Mutating a minibinder against a Veillonella phage Gp13 family protein

The starting design is an 82-residue minibinder that lays an extended N-terminal segment and two helices against its target, a Gp13 family phage protein from an unclassified Veillonella. All structures and outcomes here are computed predictions, not laboratory measurements.

Target sequence: MQGTIIKRSGKANDKRLLGDLVELAKRLRTIDVIECMAMGADNATHGLLLSTACSAQWWIEYECIAGVESPIWAYGIGDEYHTGLGYCIWFLGSQRLQESKYCQRYFLEESKRIINEWQQQGSLWNCISKDNKASIRWLRWLGATFIEGVNLPEGFLLFTLPKKGSE

Starting design: MVLDILYRWAEDLDDEGSDKVDELYKELKRLEKKLIKLLEDDDDDDDNDDEIEETFREIREVAKKMRGIFNDYLDVQLERAR

Co-folded model of the target and the binder:
Amino acid sequence: MQGTIIKRSGKANDKRLLGDLVELAKRLRTIDVIECMAMGADNATHGLLLSTACSAQWWIEYECIAGVESPIWAYGIGDEYHTGLGYCIWFLGSQRLQESKYCQRYFLEESKRIINEWQQQGSLWNCISKDNKASIRWLRWLGATFIEGVNLPEGFLLFTLPKKGSE
Amino acid sequence: MVLDILYRWAEDLDDEGSDKVDELYKELKRLEKKLIKLLEDDDDDDDNDDEIEETFREIREVAKKMRGIFNDYLDVQLERAR
């Protein structure tokens, strides 16, 4: 059964949303869990909570099927600008991205819109595992440049997306 | 992709910087365990809302210190790549 997608804006002290992040962490894609731990988190919950704590803005989205809301992914943009790279952006998705063509299409459309909005504010960056082939294809489709020669954790690439909207 | 990517890059820190990151990471881990415990409490008592908010604020402060160290190392990494 296909449900609707519901989006909620994150708030740093919202008990219900933080609890939903803990539930989301239990269902993350294997590659997202691996990335969290390779970058220093003890587990996926640690990675997800830290990402939200350091965000200027973050969101959590849900599938709503027959009145039941289940978190399917969360994402956000960091609250500090790095002169050489811009704002750090993050995304952690549940297994629903691997299971549902509808969720995949929704993610592609929504992510393109939000990334473009963020690019009006500044350039964007993060690191990503070379094994995360789908996300690398997504980032290339968005126009990301991958930076080489940086001493990264084994198996990771650093990417940037350029600022738009200024001449 | 996770926002906090600092610990593994810290291997290039000198001993003093590495010790500082280790201390911050231990504090962060303790605070996150505390937060998870507070969130899992099935007590309907609204009194723990303030404690949840304070714990989340403390996590943010520790994470900001770690990110400051990361930004310094990222600058060094970018210079080496040039």

The binder's M1, V2 and L3 make backbone hydrogen bonds to the target and bring their side chains against residues including W138, M39 and W90. The first helix covers the target's H46, L49 and L50, while the second runs from the target's K15 past the acidic D79 and E80 to L85 and W125. Each round starts from the best design so far, and mutations always name binder residues.

Round 1 tries L3I. The leucine touches the target's S51, C54 and W90, and its backbone hydrogen-bonds to S51. Our model suggests that L3I does not affect recognition of the target. Isoleucine keeps these contacts and adds the target's C88, so the site seems to accept either hydrophobic shape. Leucine stays.

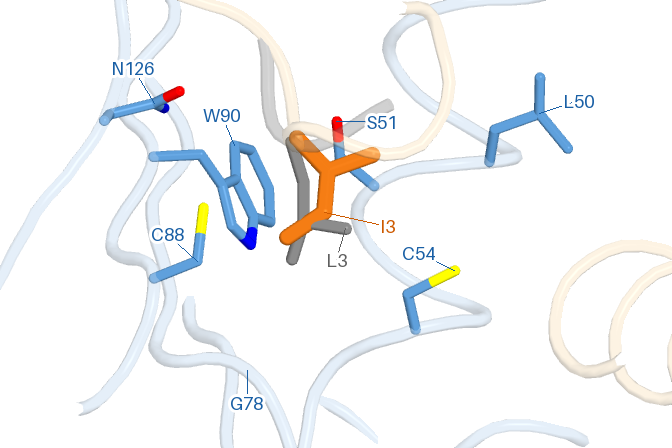
L3I near the target's S51, C54, C88 and W90, with the old side chain gray, the new one orange and target residues blue. Dashes in these pictures mark polar contacts in a single prediction; only those that persist from model to model count as bonds in the text.

Round 2 makes I52E in the second helix, where isoleucine rests against the target's K15. With I52E, the binder is predicted to grip the target worse. Glutamate still touches K15 but forms no salt bridge, and the binder's N48 loses its hydrogen bond to that lysine. A nonpolar neighbor may suit the lysine's hydrocarbon stem better. The mutation is dropped.

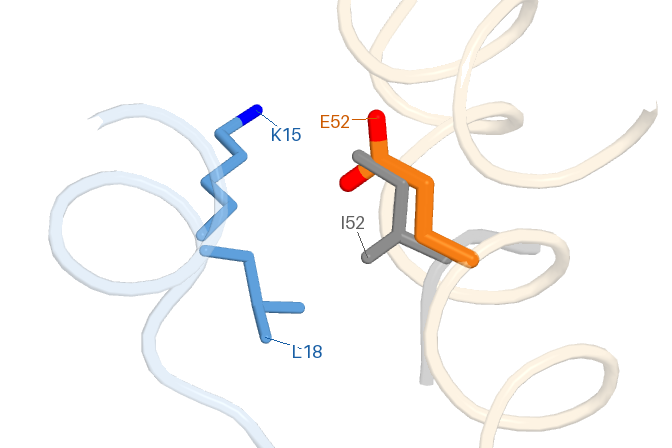
I52E beside the target's K15 and L18.

Round 3 tests R67A. The arginine lies against the target's C54, hydrogen-bonds to its backbone and forms salt bridges with D79 and E80. After R67A, the modelled binder holds the target more loosely than the best design so far does. Alanine only grazes E80, and giving up nearly all contact here probably explains the loss. Arginine stays for the next round.

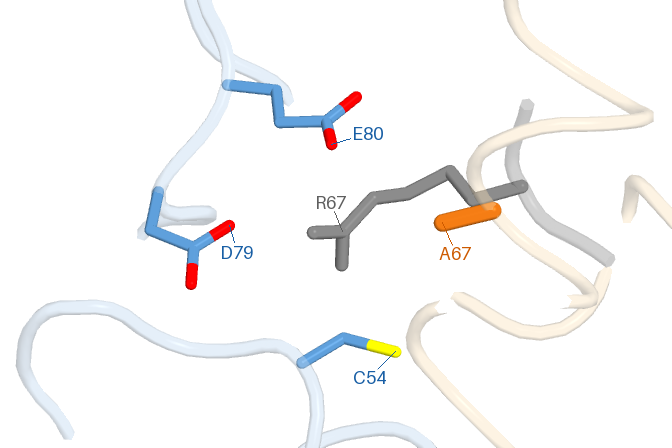
R67A with the target's C54, D79 and E80.

Round 4 introduces L74F, replacing a leucine that meets the target's L85 and W125. The predicted interface is plausibly as stable as before. Phenylalanine keeps both partners and reaches the target's H82, which the binder's N71 stops touching. The patch seems to have room for a larger hydrophobe without rewarding it, and leucine is retained.

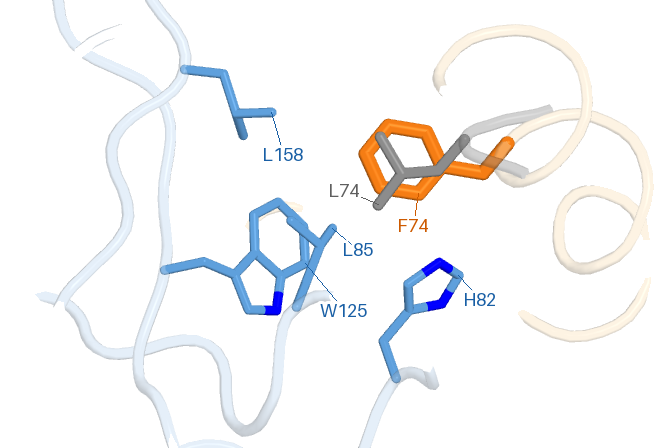
L74F among the target's H82, L85, W125 and L158.

Round 5 makes L6A in the N-terminal segment, where leucine only brushes the target's M39. For the complex, L6A is predicted to be an affinity-enhancing change. Alanine has no consistent contact with the target, though the binder's M1 now meets the target's W90. Less bulk may let the segment settle, but the contacts do not establish a cause. L6A is carried forward.

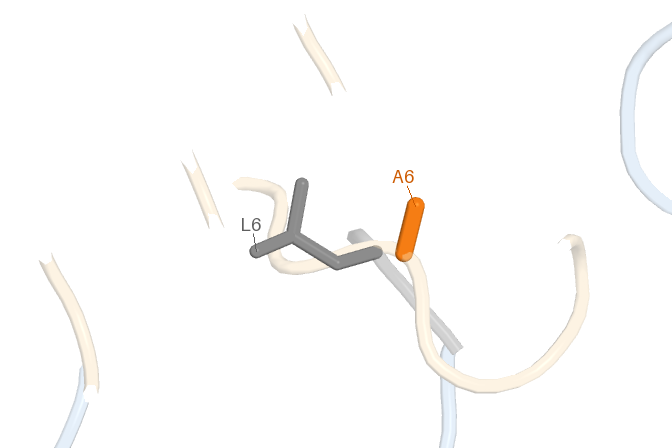
L6A, with no target residue close enough to be drawn.

Round 6 tries D4T, at an aspartate that scarcely reaches the target's M39. D4T is predicted to leave binding unchanged. Threonine sits against the target's M39 and W125 and hydrogen-bonds to N126, while the binder's M1 loses its contact with W90. The new contacts bring no evident net gain, and the mutation is set aside.

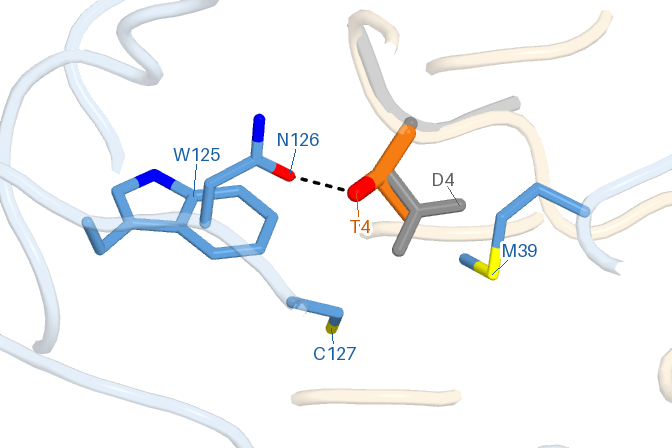
D4T near the target's M39, W125, N126 and C127.

Round 7 makes L74K, again replacing the leucine against the target's L85 and W125. Our model suggests that L74K hinders recognition of the target. Lysine leaves both residues and touches only H82. Since phenylalanine is tolerated here, the likely cost is lost hydrophobic cover. Leucine stays.

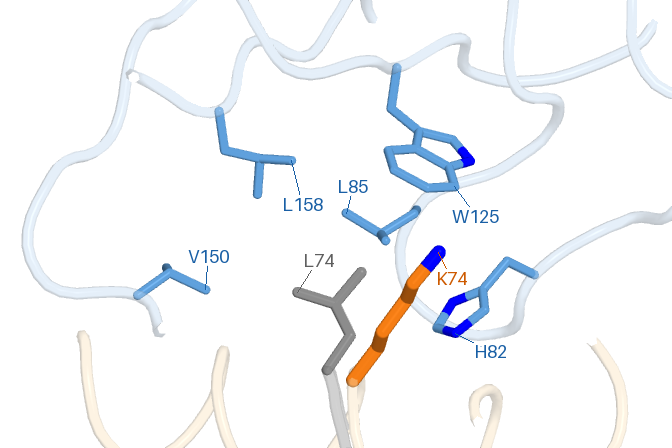
L74K with the target's H82, L85 and W125.

Round 8 tests E53Q, where glutamate lies against the target's N13. With E53Q, the binder is expected to grip the target about the same. Glutamine keeps that contact, suggesting that it needs no charge, although the binder's K64 loses a salt bridge to the target's D79. The mutation is not kept.

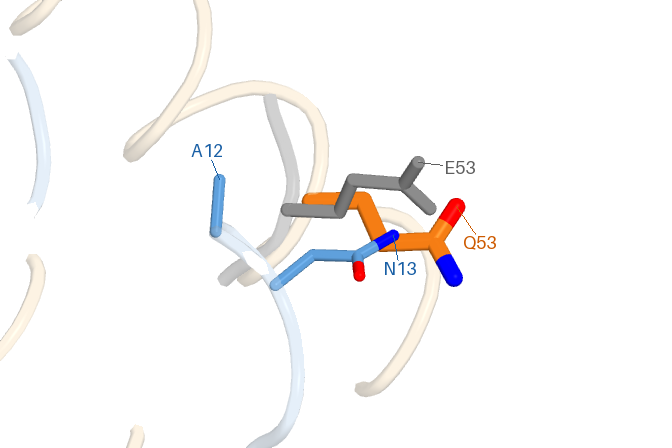
E53Q beside the target's A12 and N13.

Round 9 introduces D42G in a binder loop, where the aspartate forms a salt bridge with the target's K15. After D42G, the modelled binder holds on about as tightly as the best design so far. Glycine makes only marginal contact with K15, so the bridge probably contributes little, as is common for ion pairs exposed to water. D42G is not adopted.

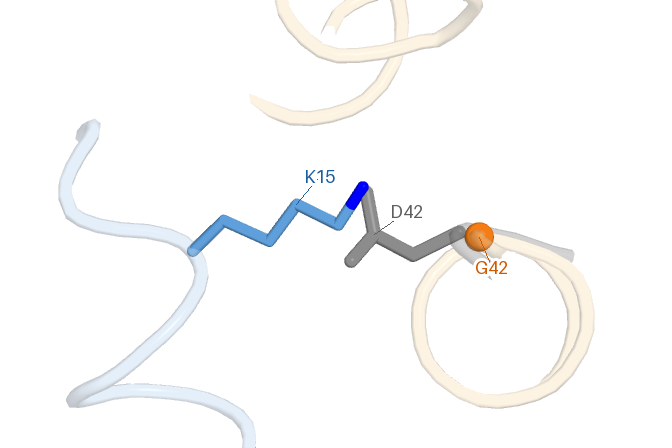
The binder's D42G next to the target's K15.

Round 10 makes R8A. The arginine touches the target's M39 and G40 and hydrogen-bonds to the backbone of A38. The modelled interface after R8A is plausibly just as stable. Alanine touches the target's M39 and P153 and makes a backbone hydrogen bond with M39, perhaps offsetting what is lost. Arginine stays.

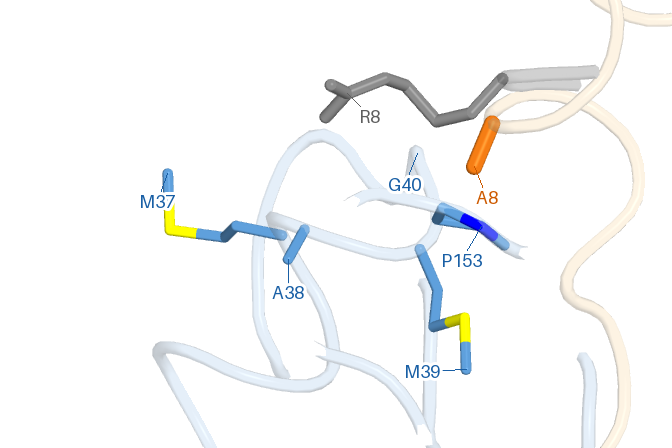
R8A near the target's A38, M39, G40 and P153.

Round 11 combines F56W, R60P, A63R and R67Y in the second helix. F56 sits among the target's A12, L18, T52 and A53, and R60 hydrogen-bonds to the A53 backbone. A63 grazes the target's L50 and C54, and R67 engages C54, D79 and E80. This variant is predicted to reduce affinity. W56 keeps the same partners and R63 forms a salt bridge with the target's D79, but P60 loses the hydrogen bond and Y67 touches only H82. Proline may also distort the helix. No single mutation can be blamed, and all four are dropped.

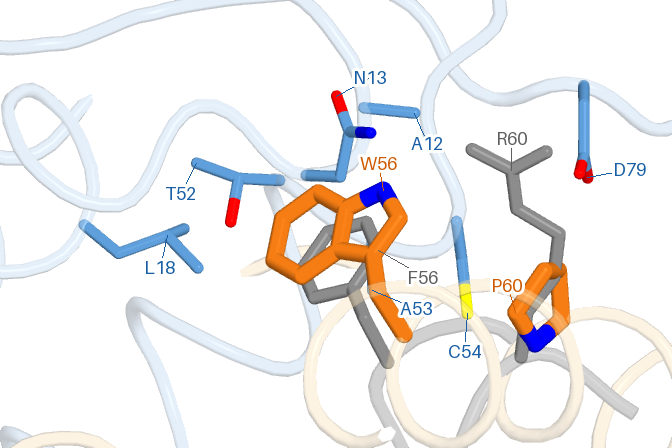
F56W and R60P with the target's A12, L18, T52, A53 and C54.

Round 12 tries A63T alone, at the alanine lightly touching the target's L50 and C54. A63T is predicted to weaken binding. Threonine presses against C54, and the binder's K64 loses its bridge to the target's D79. That bridge also disappears without penalty in round 8, so crowding or threonine's poorer fit in helices is a likelier cause. Alanine stays.

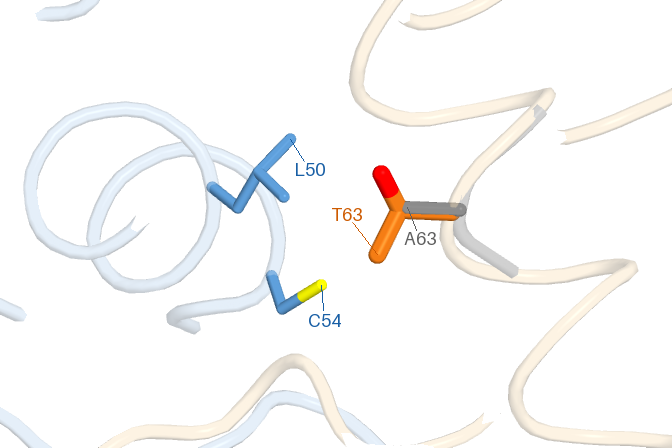
A63T against the target's L50 and C54.

Round 13 tests K64N, replacing the lysine that pairs with the target's D79. Our model suggests that K64N has no real effect on recognition. Asparagine just skims the target's C54 and D79, while the binder's N71 gains a hydrogen bond to E80. The bridge again looks dispensable, but lysine is retained.

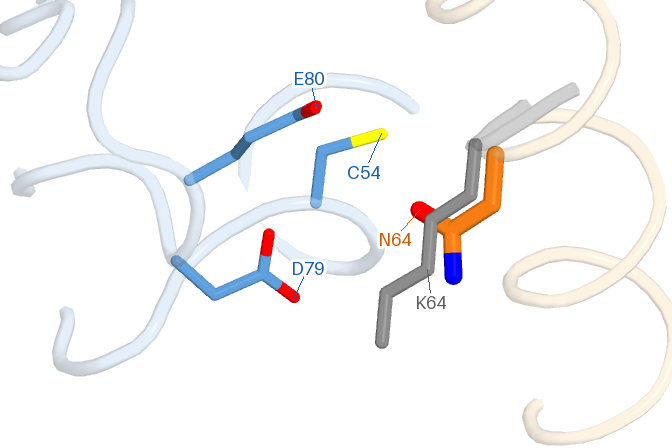
K64N near the target's C54, D79 and E80.

Round 14 makes D4P, at the aspartate on the fringe of the target's M39. With D4P, the binder is predicted to grip the target better. Proline rests against the target's M39 and W125, and M39 gains a backbone hydrogen bond with the binder's I5 and a contact with F70. Threonine also reaches M39 and W125 without benefit, so proline's advantage may lie in holding the backbone in a suitable shape. D4P is carried forward.

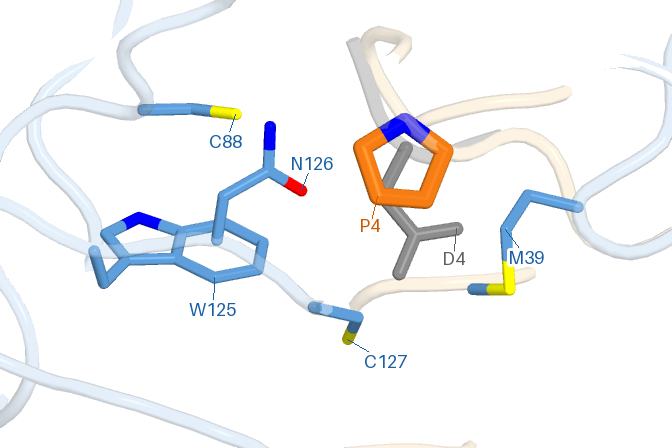
D4P among the target's M39, W125 and N126.

Round 15 combines I5V, K29R, D42Q and R67E. I5 touches the target's G40 and L50 and bonds to the M39 backbone. The binder's K29 is in faint contact with the target's D42, as is the binder's own D42 with the target's K15. R67 still engages the target's C54, D79 and E80. After these mutations, the binder is predicted to hold on more tightly than the best design so far.

V5 keeps the isoleucine's contacts, R29 forms a salt bridge with the target's D42, and Q42 has no lasting partner. E67 stays against the target's C54 but puts negative charge near D79 and E80, which should be unfavorable. The binder's R60 now bridges to D79 and may compensate. No mutation can be credited alone, and all four are carried forward.

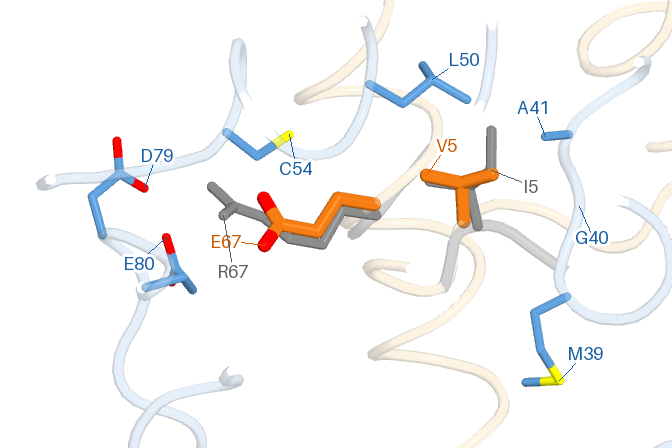
R67E and I5V with the target's M39, G40, L50, C54, D79 and E80.

Round 16 tries D12V, at a loop aspartate that now has no consistent target contact. The predicted interface is plausibly less stable. Valine reaches the target's L152 and P153, but the binder's P4 loses its contact with M39, and V5 loses both its backbone bond to M39 and its contact with G40. The new hydrophobic contact may pull the segment out of position. D12V is dropped.

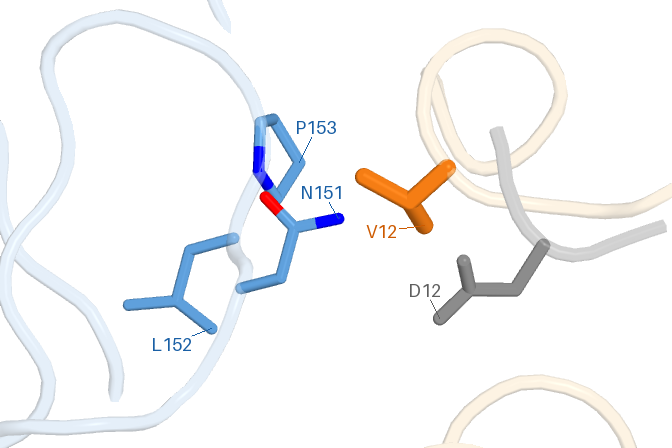
D12V near the target's N151, L152 and P153, with the old binder laid onto the new pose.

The best design overall comes from round 15 and carries D4P, I5V, L6A, K29R, D42Q and R67E. It is predicted to bind far better than the starting design, and its interface is modelled with confidence.

Final design: MVLPVAYRWAEDLDDEGSDKVDELYKELRRLEKKLIKLLEDQDDDDDNDDEIEETFREIREVAKKMEGIFNDYLDVQLERAR

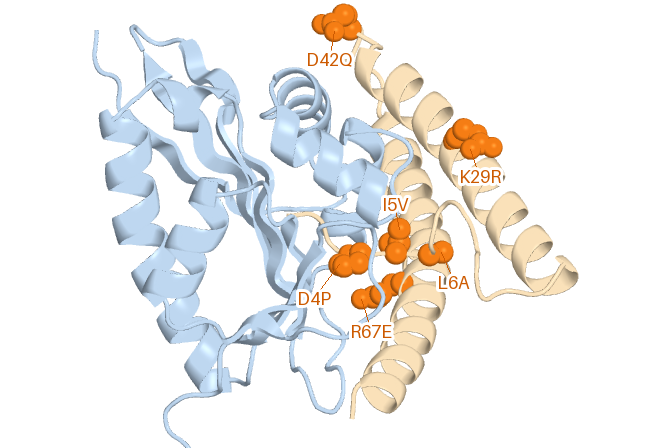
The final complex, with the target pale blue, the binder pale orange and side chains that differ from the start as orange spheres.

Against this target, the predictions favor an N-terminal segment that combines backbone hydrogen bonds with hydrophobic side chains at binder positions 1 to 3, with leucine or isoleucine at 3. They favor proline at 4, beside the target's M39 and W125, and a small residue at 6. In the second helix they prefer isoleucine at 52 against the target's K15, alanine at 63, and leucine or phenylalanine at 74 over the target's L85 and W125. The binder's L28, L35 and F56 also supply hydrophobic contact, though none is tested alone.

Individual salt bridges appear less important, since those from binder positions 42 and 64 are dispensable. Position 67 does best with arginine or glutamate, both of which reach the target's C54, although glutamate is tested only in combination. The predictions argue against glutamate at 52, lysine at 74, threonine at 63, alanine at 67, and new loop contacts that come at the expense of the hold on the target's M39.